Reading a nanobody interface, mutation by mutation

A lone tryptophan sits on a beta strand of our target, deoxyribose-phosphate aldolase from Corynebacterium. The site around it mixes valines and isoleucines with several glutamates and an arginine. We follow a nanobody against this site through a series of variants, each made from and compared with the best design so far, called the reference. All structures here are computed, and every change in binding is a prediction rather than a measurement.

The target sequence is: MLKESQLPVIVVSVAGYPTGRHHTLIKASEARLAVQSGAEEIWVSVDDTITDSNTHLSEFITIREACPDPIELGLIAPADANAEPSAQSAVQAASLAAFQRIVSTPGAPAFEEAASPLEIVEVDL

The starting nanobody, our first reference, is: QLQLVESGGGLVQAGGSMRLSCAASRNLNNYQVGWHRQAPGKQRELVAKILLTRTAYADSVKGRFTISRDNTKNTVYLQMNSLKVEDTAVYYCAATNVLTQEEYWGQGTQVTVSS

Here is the predicted structure of the unmutated complex.
Amino acid sequence: MLKESQLPVIVVSVAGYPTGRHHTLIKASEARLAVQSGAEEIWVSVDDTITDSNTHLSEFITIREACPDPIELGLIAPADANAEPSAQSAVQAASLAAFQRIVSTPGAPAFEEAASPLEIVEVDL
Amino acid sequence: QLQLVESGGGLVQAGGSMRLSCAASRNLNNYQVGWHRQAPGKQRELVAKILLTRTAYADSVKGRFTISRDNTKNTVYLQMNSLKVEDTAVYYCAATNVLTQEEYWGQGTQVTVSS
């Protein structure tokens, strides 16, 4: 039996990390299980070869539905400098799908000029 | 790879205040950082944790302790007010990378509360 006196879980969990190439339903299931385990925020990786914003949006809506309010979502931006079109399309889709932030790693393409309203959180992997 | 260094411990009178610092060798934005304490003869316990802007506290310290961070200094703080003799312990800073699940610990700093 688990101890019941643990601190409330403050968990950012990931979906699709590190490759981002999991099928959308796998990412959504991974996110849903994390939420059921107490996660309050999910960081989602994407396939950096996809540049179509509608494809990203469809995926993000599916994940959004698996993680209803008050769960926050973050986009782990593609880190390859050559993935700028994918990063820009993913940031646009994340904004439309009501994500809360972009997680930016060293070497990520420039996407500040894409007029994203989302908070950018720089991390150092 | 991630190095954590605690400071700020020492001797303090009951009812007093003290601030502990946990300085990190890199930014902590993808880390859940916790303060743990271990009193002599007792098990180590988590007293407070922070991830981004989210905080949580053990019942024994709620209302007296505040965890916070300063991203410009890569530092997490534990402000301890209304200290009790029961708060006497070695306090450790620990960080868990939320992406990789790797865990890192500092060396600990002694806090002694005298009556």
């Amino acid at each position: 039996m688990l101890k019941e006196s643990q601190l409330p879980v403050i968990v950012v969990s990931v979906a699709g990390y590190p490759t981002g190439r999991h099928h959308t339903l796998i990412k959504a299931s991974e996110a849903r299980l994390a939420v059921q385990s107490g996660a309050e925020e999910i960081w989602v990786s994407v396939d950096d070869t996809i540049t179509d914003s509608n494809t990203h949006l469809s995926e993000f809506i599916t994940i959004r539905e698996a993680c209803p309010d008050p769960i926050e979502l973050g986009l782990i931006a593609p880190a390859d400098a050559n993935a700028e079109p994918s990063a820009q399309s993913a940031v646009q889709a994340a904004s439309l799908a009501a994500f809360q932030r972009i997680v930016s790693t060293p070497g990520a393409p420039a996407f500040e000029e894409a007029a994203s309203p989302l908070e950018i959180v720089e991390v150092d992997l | 790879q991630l190095q954590l260094v605690e400071s700020g411990g020492g001797l303090v009178q009951a009812g007093g205040s003290m601030r502990l610092s946990c300085a990190a060798s890199r930014n902590l934005n993808n880390y859940q950082v916790g303060w743990h304490r271990q009193a002599p003869g007792k098990q180590r316990e988590l007293v407070a944790k922070i991830l981004l802007t989210r905080t949580a506290y053990a019942d024994s310290v709620k209302g007296r302790f505040t965890i916070s961070r300063d991203n410009t200094k890569n530092t997490v703080y534990l402000q301890m007010n209304s200290l009790k003799v029961e708060d006497t312990a070695v306090y450790y800073c620990a960080a868990t990378n939320v992406l990789t699940q790797e865990e890192y610990w500092g060396q600990g700093t002694q806090v002694t509360v005298s009556s």

Numbering runs sequentially along each chain, not by an antibody scheme.

The first variant combines Q32D in CDR1, T53S in CDR2 and L99F in CDR3. Binder Q32 grazes target I10 and V11, T53 has no lasting contact, and L99 rests on target Y17, W43 and L125. The variant is predicted to bind more tightly and becomes the reference. F99 keeps those partners and adds V14 and I76, while D32 only brushes I10 and S53 stays free. The ring probably fills the hydrophobic patch better than leucine, although this variant cannot separate the three mutations.

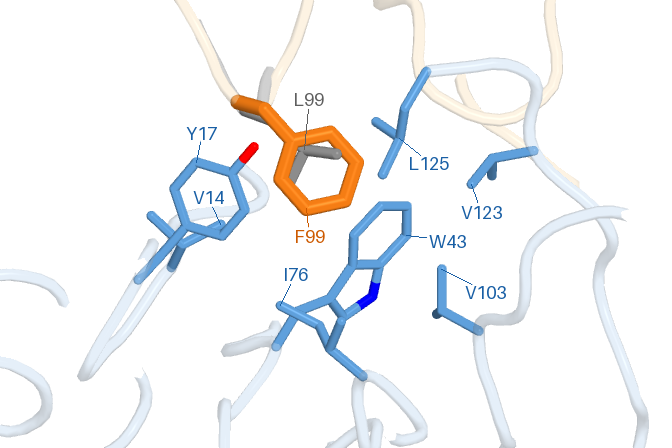
L99F among target V14, Y17, W43, I76 and L125, with the old side chain gray, the new one orange and target residues blue. Only one of the repeated predictions is pictured each time, with dashes for its possible hydrogen bonds; the description keeps to bonds found in a majority of the models.

Next come N30A in CDR1 and L51G in CDR2. Binder N30 lies against target W43 and V123, and L51 against V12. This pair comes out ahead in the prediction and is carried forward. A30 keeps only V123, and G51 hardly reaches V11 and V12. Binder D32, however, now hydrogen bonds to the backbone of both valines, though some polar contacts are lost elsewhere. Removing bulk may let the binder settle closer to this stretch of target backbone.

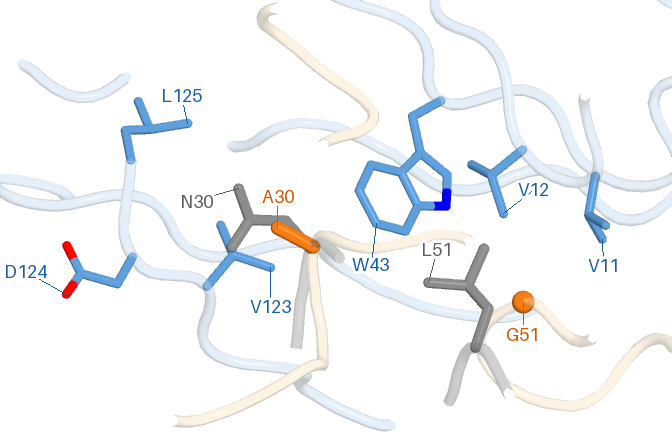
N30A and L51G near target V11, V12, W43 and V123.

Now consider K49Q and R54H in CDR2. Binder K49 contacts target V9 and V11, while R54 touches E40, forms a salt bridge with E72 and hydrogen bonds to the P70 backbone. The variant ranks far worse and is dropped. Neither new residue holds a contact, and the binder sits differently. Losing two positive charges, one beside acidic target residues, is a plausible cause.

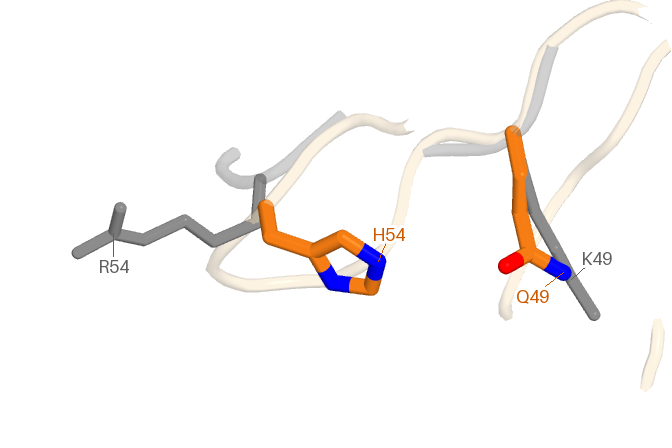
K49Q and R54H, with the earlier binder overlaid on the variant's pose and no target residue near enough to draw.

Another variant pairs N29E in CDR1 with V98W in CDR3. Binder N29 touches target V121 and hydrogen bonds to the E122 backbone, and V98 nestles against V12 and W43. These mutations are predicted to weaken binding greatly. No reliable pose emerges, so we can only suspect that tryptophan is too large or that glutamate suits this acidic neighborhood poorly.

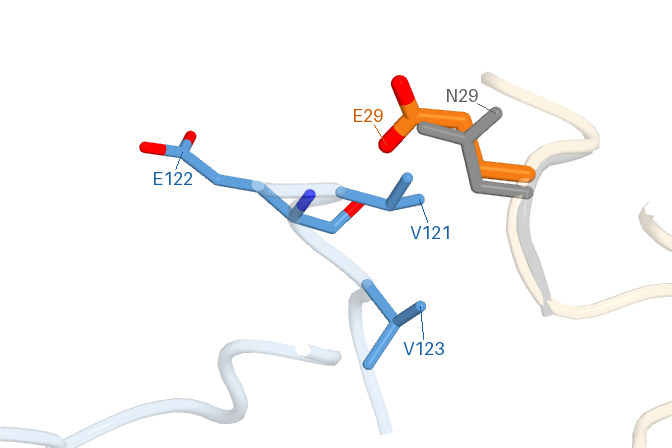
N29E, placed on the reference pose beside target V121, E122 and V123.

Take L52Y and A56G, both in CDR2. Binder L52 lies against target W43, R101 and V121, while A56 has no stable partner. The variant ranks better and becomes the reference. Y52 gives up W43, keeps R101 and V121, and gains a hydrogen bond to E119. Its neighbor S53 now bonds to target E72. Tyrosine seems suited to a place where hydrophobic and charged residues meet, though G56, still without contacts, may help by changing the loop's shape.

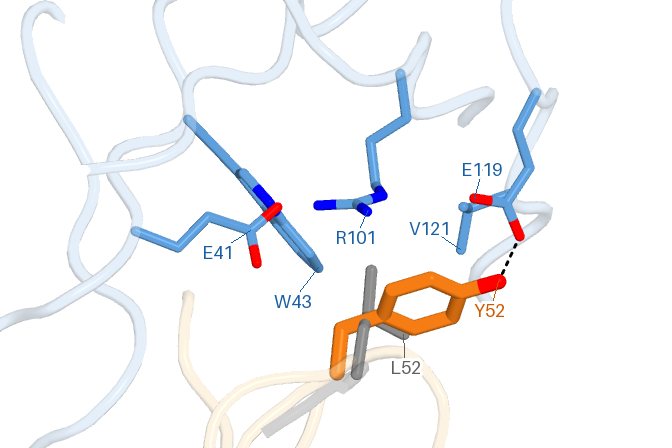
L52Y with target W43, R101, E119 and V121.

We turn to V33F in CDR1 and T96W in CDR3. Binder V33 skims target V9, and T96 rests on P8. The pair is predicted to be very harmful, and the reference stands. The complex cannot be modelled with confidence. Two large rings may crowd the target's N-terminal segment or disturb the nanobody itself.

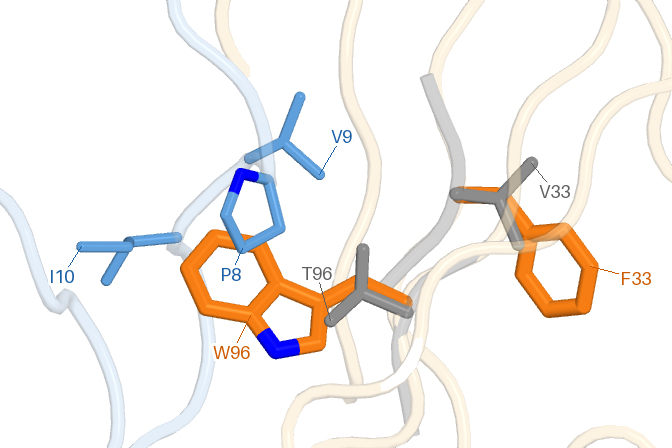
V33F and T96W, placed on the reference pose near target P8, V9 and I10.

The next variant carries D32E, S53Q and F99L. Binder D32 bonds to the backbone of target V11 and V12, S53 bonds to E72, and F99 covers the patch around W43. It comes out far behind in the prediction. In a shifted pose, E32 loses the bond to V11, Q53 loses the bond to E72, and L99 retains only Y17 and L125. Glutamate preserves the charge of aspartate, but its extra length probably spoils the geometry, and the other two losses may add to the cost.

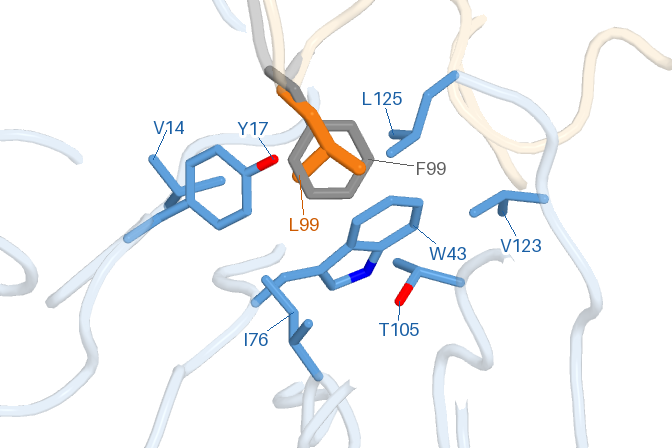
F99L amid target V14, Y17, W43, I76, V123 and L125.

G34S in CDR1 and G51E in CDR2 give side chains to two glycines. Binder G34 is just within reach of target V9, and G51 of V11 and V12. This variant is predicted to bind much more weakly. The binder adopts another pose in which neither new residue has a steady partner. The original arrangement likely lacks room for them, particularly for a charge next to valines.

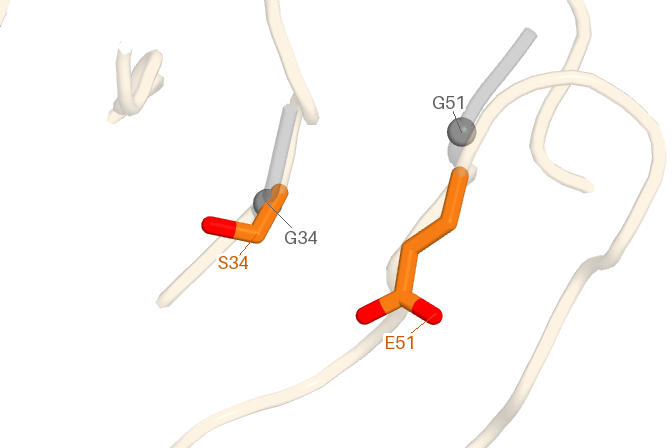
G34S and G51E, with the earlier binder overlaid on the variant's pose and no target residue near enough to draw.

Consider N29Y with Y52W. Binder N29 holds target V121 and the E122 backbone, and Y52 meets R101, E119 and V121. The result ranks far worse. W52 still contacts R101 and V121 and still bonds to E119, whereas Y29 trades both of its contacts for V123. This points to the lost backbone bond, without clearing the tryptophan of blame.

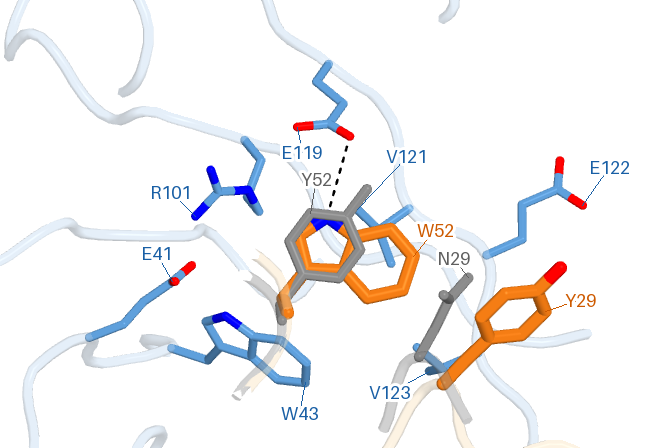
N29Y and Y52W beside target R101, E119, V121, E122 and V123.

Y52K and T96V alter the tyrosine beside target R101 and E119 and the threonine on target P8. Together they are predicted to weaken binding sharply. There is no dependable pose, so contacts cannot explain the result. Lysine could in principle pair with E119, but it would also bring a positive charge near R101.

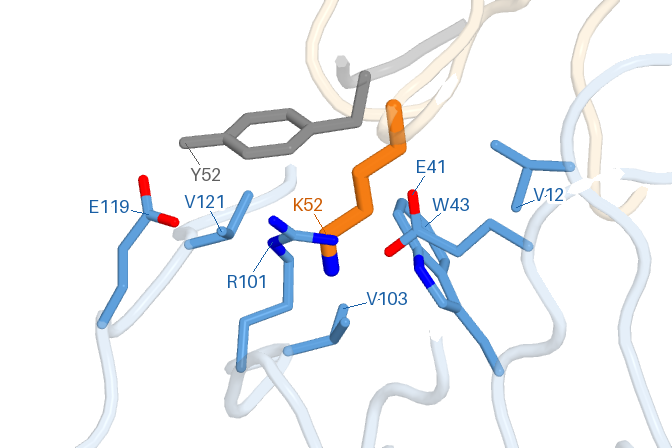
Y52K, placed on the reference pose among target E41, W43, R101, E119 and V121.

Now combine G51V, Y52V and T96W. In the reference, G51 brushes target V11 and V12, Y52 bonds to E119, and T96 touches P8. The combination falls far behind in the prediction. V51 reaches V12 and V52 meets W43, R101 and V121, but the E119 bond is gone and W96 finds no partner. Binder S53 and R54 also lose their bonds to target E72 and P70, respectively. The new hydrophobic contacts apparently do not repay these losses.

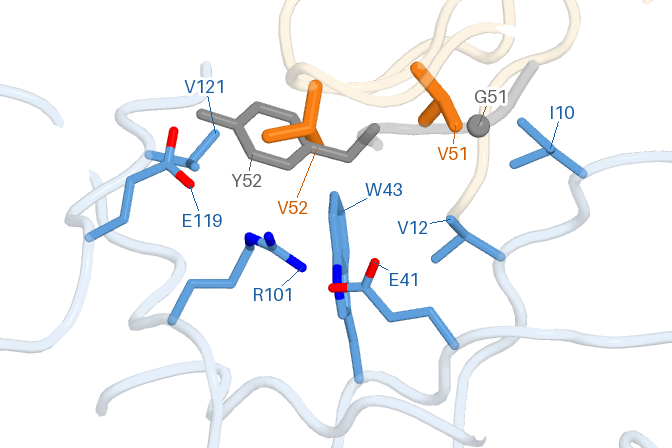
G51V and Y52V near target V12, W43, R101, E119 and V121.

G51Y and F99Y introduce two tyrosines, one where glycine skims target V11 and V12 and one where phenylalanine covers the W43 patch. The variant is predicted to bind far more weakly. The pose shifts, with Y51 touching I10 and bonding to E41, while Y99 keeps only V14. Binder D32 loses its backbone bonds. Bulk at 51 may push the chains apart, and the hydroxyl at 99 may be costly to bury.

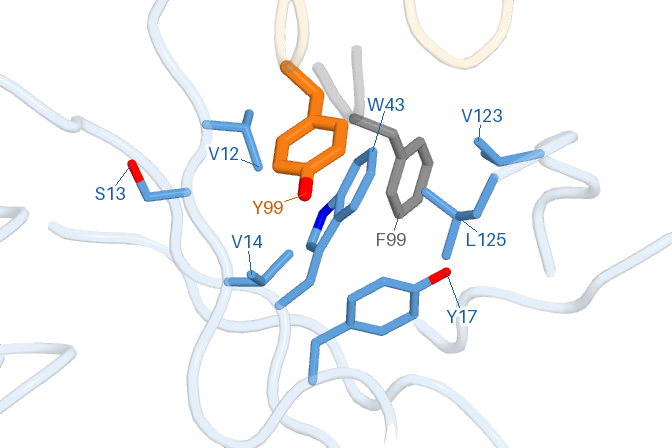
F99Y with target V14, Y17, W43, V123 and L125.

Next are G34K and, in CDR2, Y57R. Binder G34 lies at the edge of target V9, and Y57 has no regular contact. The pair ranks much worse. K34 only grazes Q6, P8 and V9, R57 remains unengaged, and the binder moves, breaking the bond from D32 to target V11. A long side chain at 34 probably does not fit the reference pose.

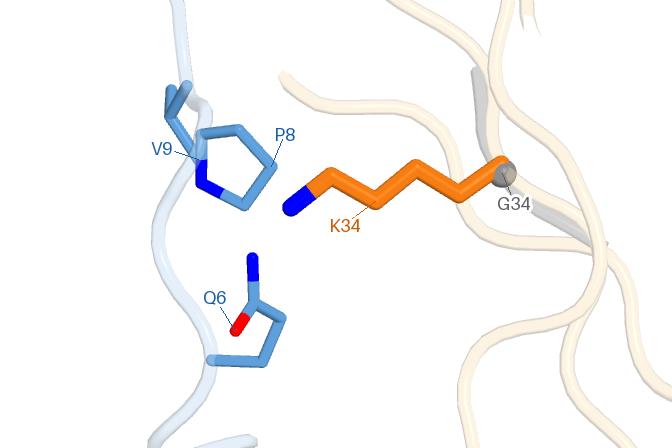
G34K near target Q6, P8 and V9, with the earlier binder overlaid on the variant's pose.

G56R and Y57W change two CDR2 residues that make no consistent contact with the target. They are predicted to be strongly harmful, and no trustworthy pose results. The contacts offer no explanation, although a change in loop shape is possible.

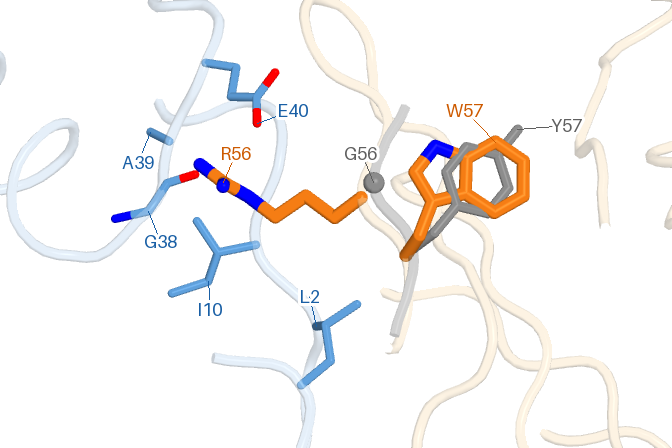
G56R and Y57W, placed on the reference pose near target L2, I10, G38 and E40.

D32E appears again, now with G51W. Both original residues face target V11 and V12, with D32 bonding to their backbone. The variant comes out far behind in the prediction. W51 contacts I10, V12 and W43 and bonds to E41, but the pose slides and E32 bonds to the I10 backbone instead. Binder N29 and A30 lose their packing against target V121 and V123. A residue can gain contacts while apparently pulling its neighbors out of register.

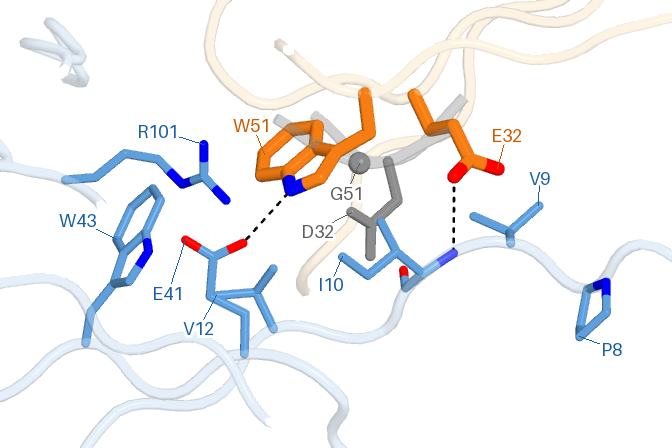
D32E and G51W among target V9, I10, V12, E41 and W43.

Another variant joins G51E to E103H in CDR3. Binder G51 lightly touches target V11 and V12, as binder E103 does L7 and P8. It is predicted to bind much more weakly, and its placement is uncertain. The result fits a lack of room at 51, though H103 may contribute.

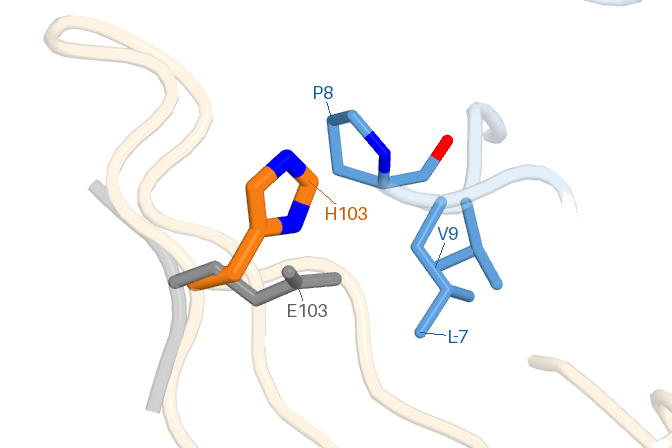
E103H, placed on the reference pose beside target L7, P8 and V9.

Now take N29Q and G56S. Binder N29 contacts target V121 and the E122 backbone, while G56 has no steady partner. The variant ranks far worse. Q29 loses both contacts and merely brushes target S58, outside the reference site, and S56 gains nothing. The length of asparagine may matter, or the loop may need glycine's flexibility at 56.

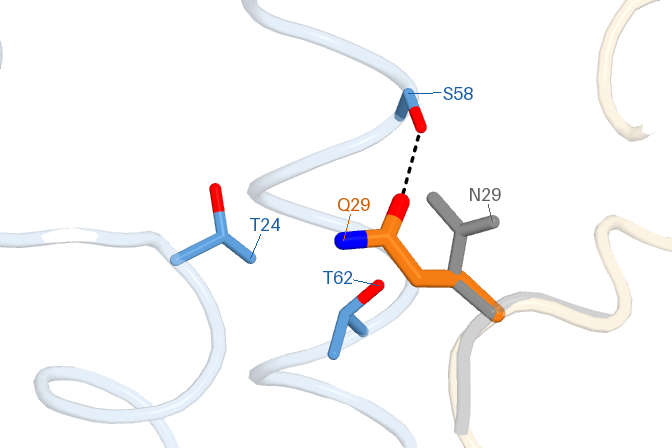
N29Q with target T24, S58 and T62, with the earlier binder overlaid on the variant's pose.

The best design is therefore the fifth variant, which carries N30A, Q32D, L51G, L52Y, T53S, A56G and L99F. It is predicted to bind far more tightly than the starting nanobody, and its interface is modelled with confidence.

Its sequence is: QLQLVESGGGLVQAGGSMRLSCAASRNLNAYDVGWHRQAPGKQRELVAKIGYSRTGYADSVKGRFTISRDNTKNTVYLQMNSLKVEDTAVYYCAATNVFTQEEYWGQGTQVTVSS

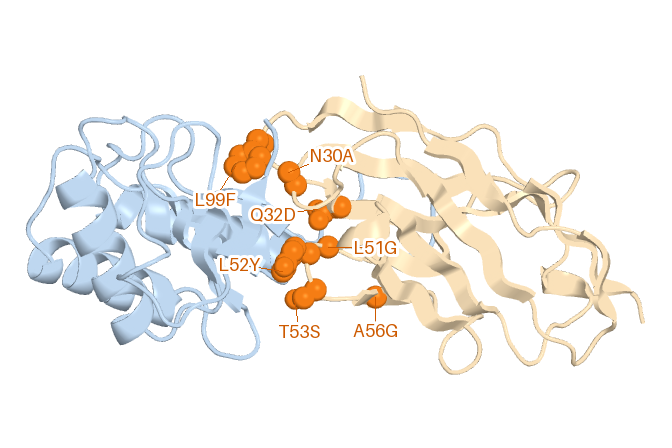
The final complex, with the target pale blue, the binder pale orange and side chains that differ from the start as orange spheres.

What does this target want? Since mutations always came in groups, each preference is an inference. The predictions favor a hydrophobic CDR3, with phenylalanine at binder position 99 on target V14, Y17, W43, I76, V123 and L125, valine at 98 against V12 and W43, and a modest threonine at 96 on P8. They favor short polar side chains that reach the target backbone, namely aspartate at 32 for V11 and V12 and asparagine at 29 for E122. In CDR2 they favor lysine at 49 for the I10 backbone, tyrosine at 52 for E119, serine at 53 for E72, and arginine at 54 for E40 and E72.

The predictions also favor leaving space, with alanine at binder position 30 and glycine at 34, 51 and 56. They argue against lengthening the side chains at 29 and 32, removing the positive charges of CDR2, placing large rings at 33, 96 or 98, and filling position 51, even when doing so creates new contacts.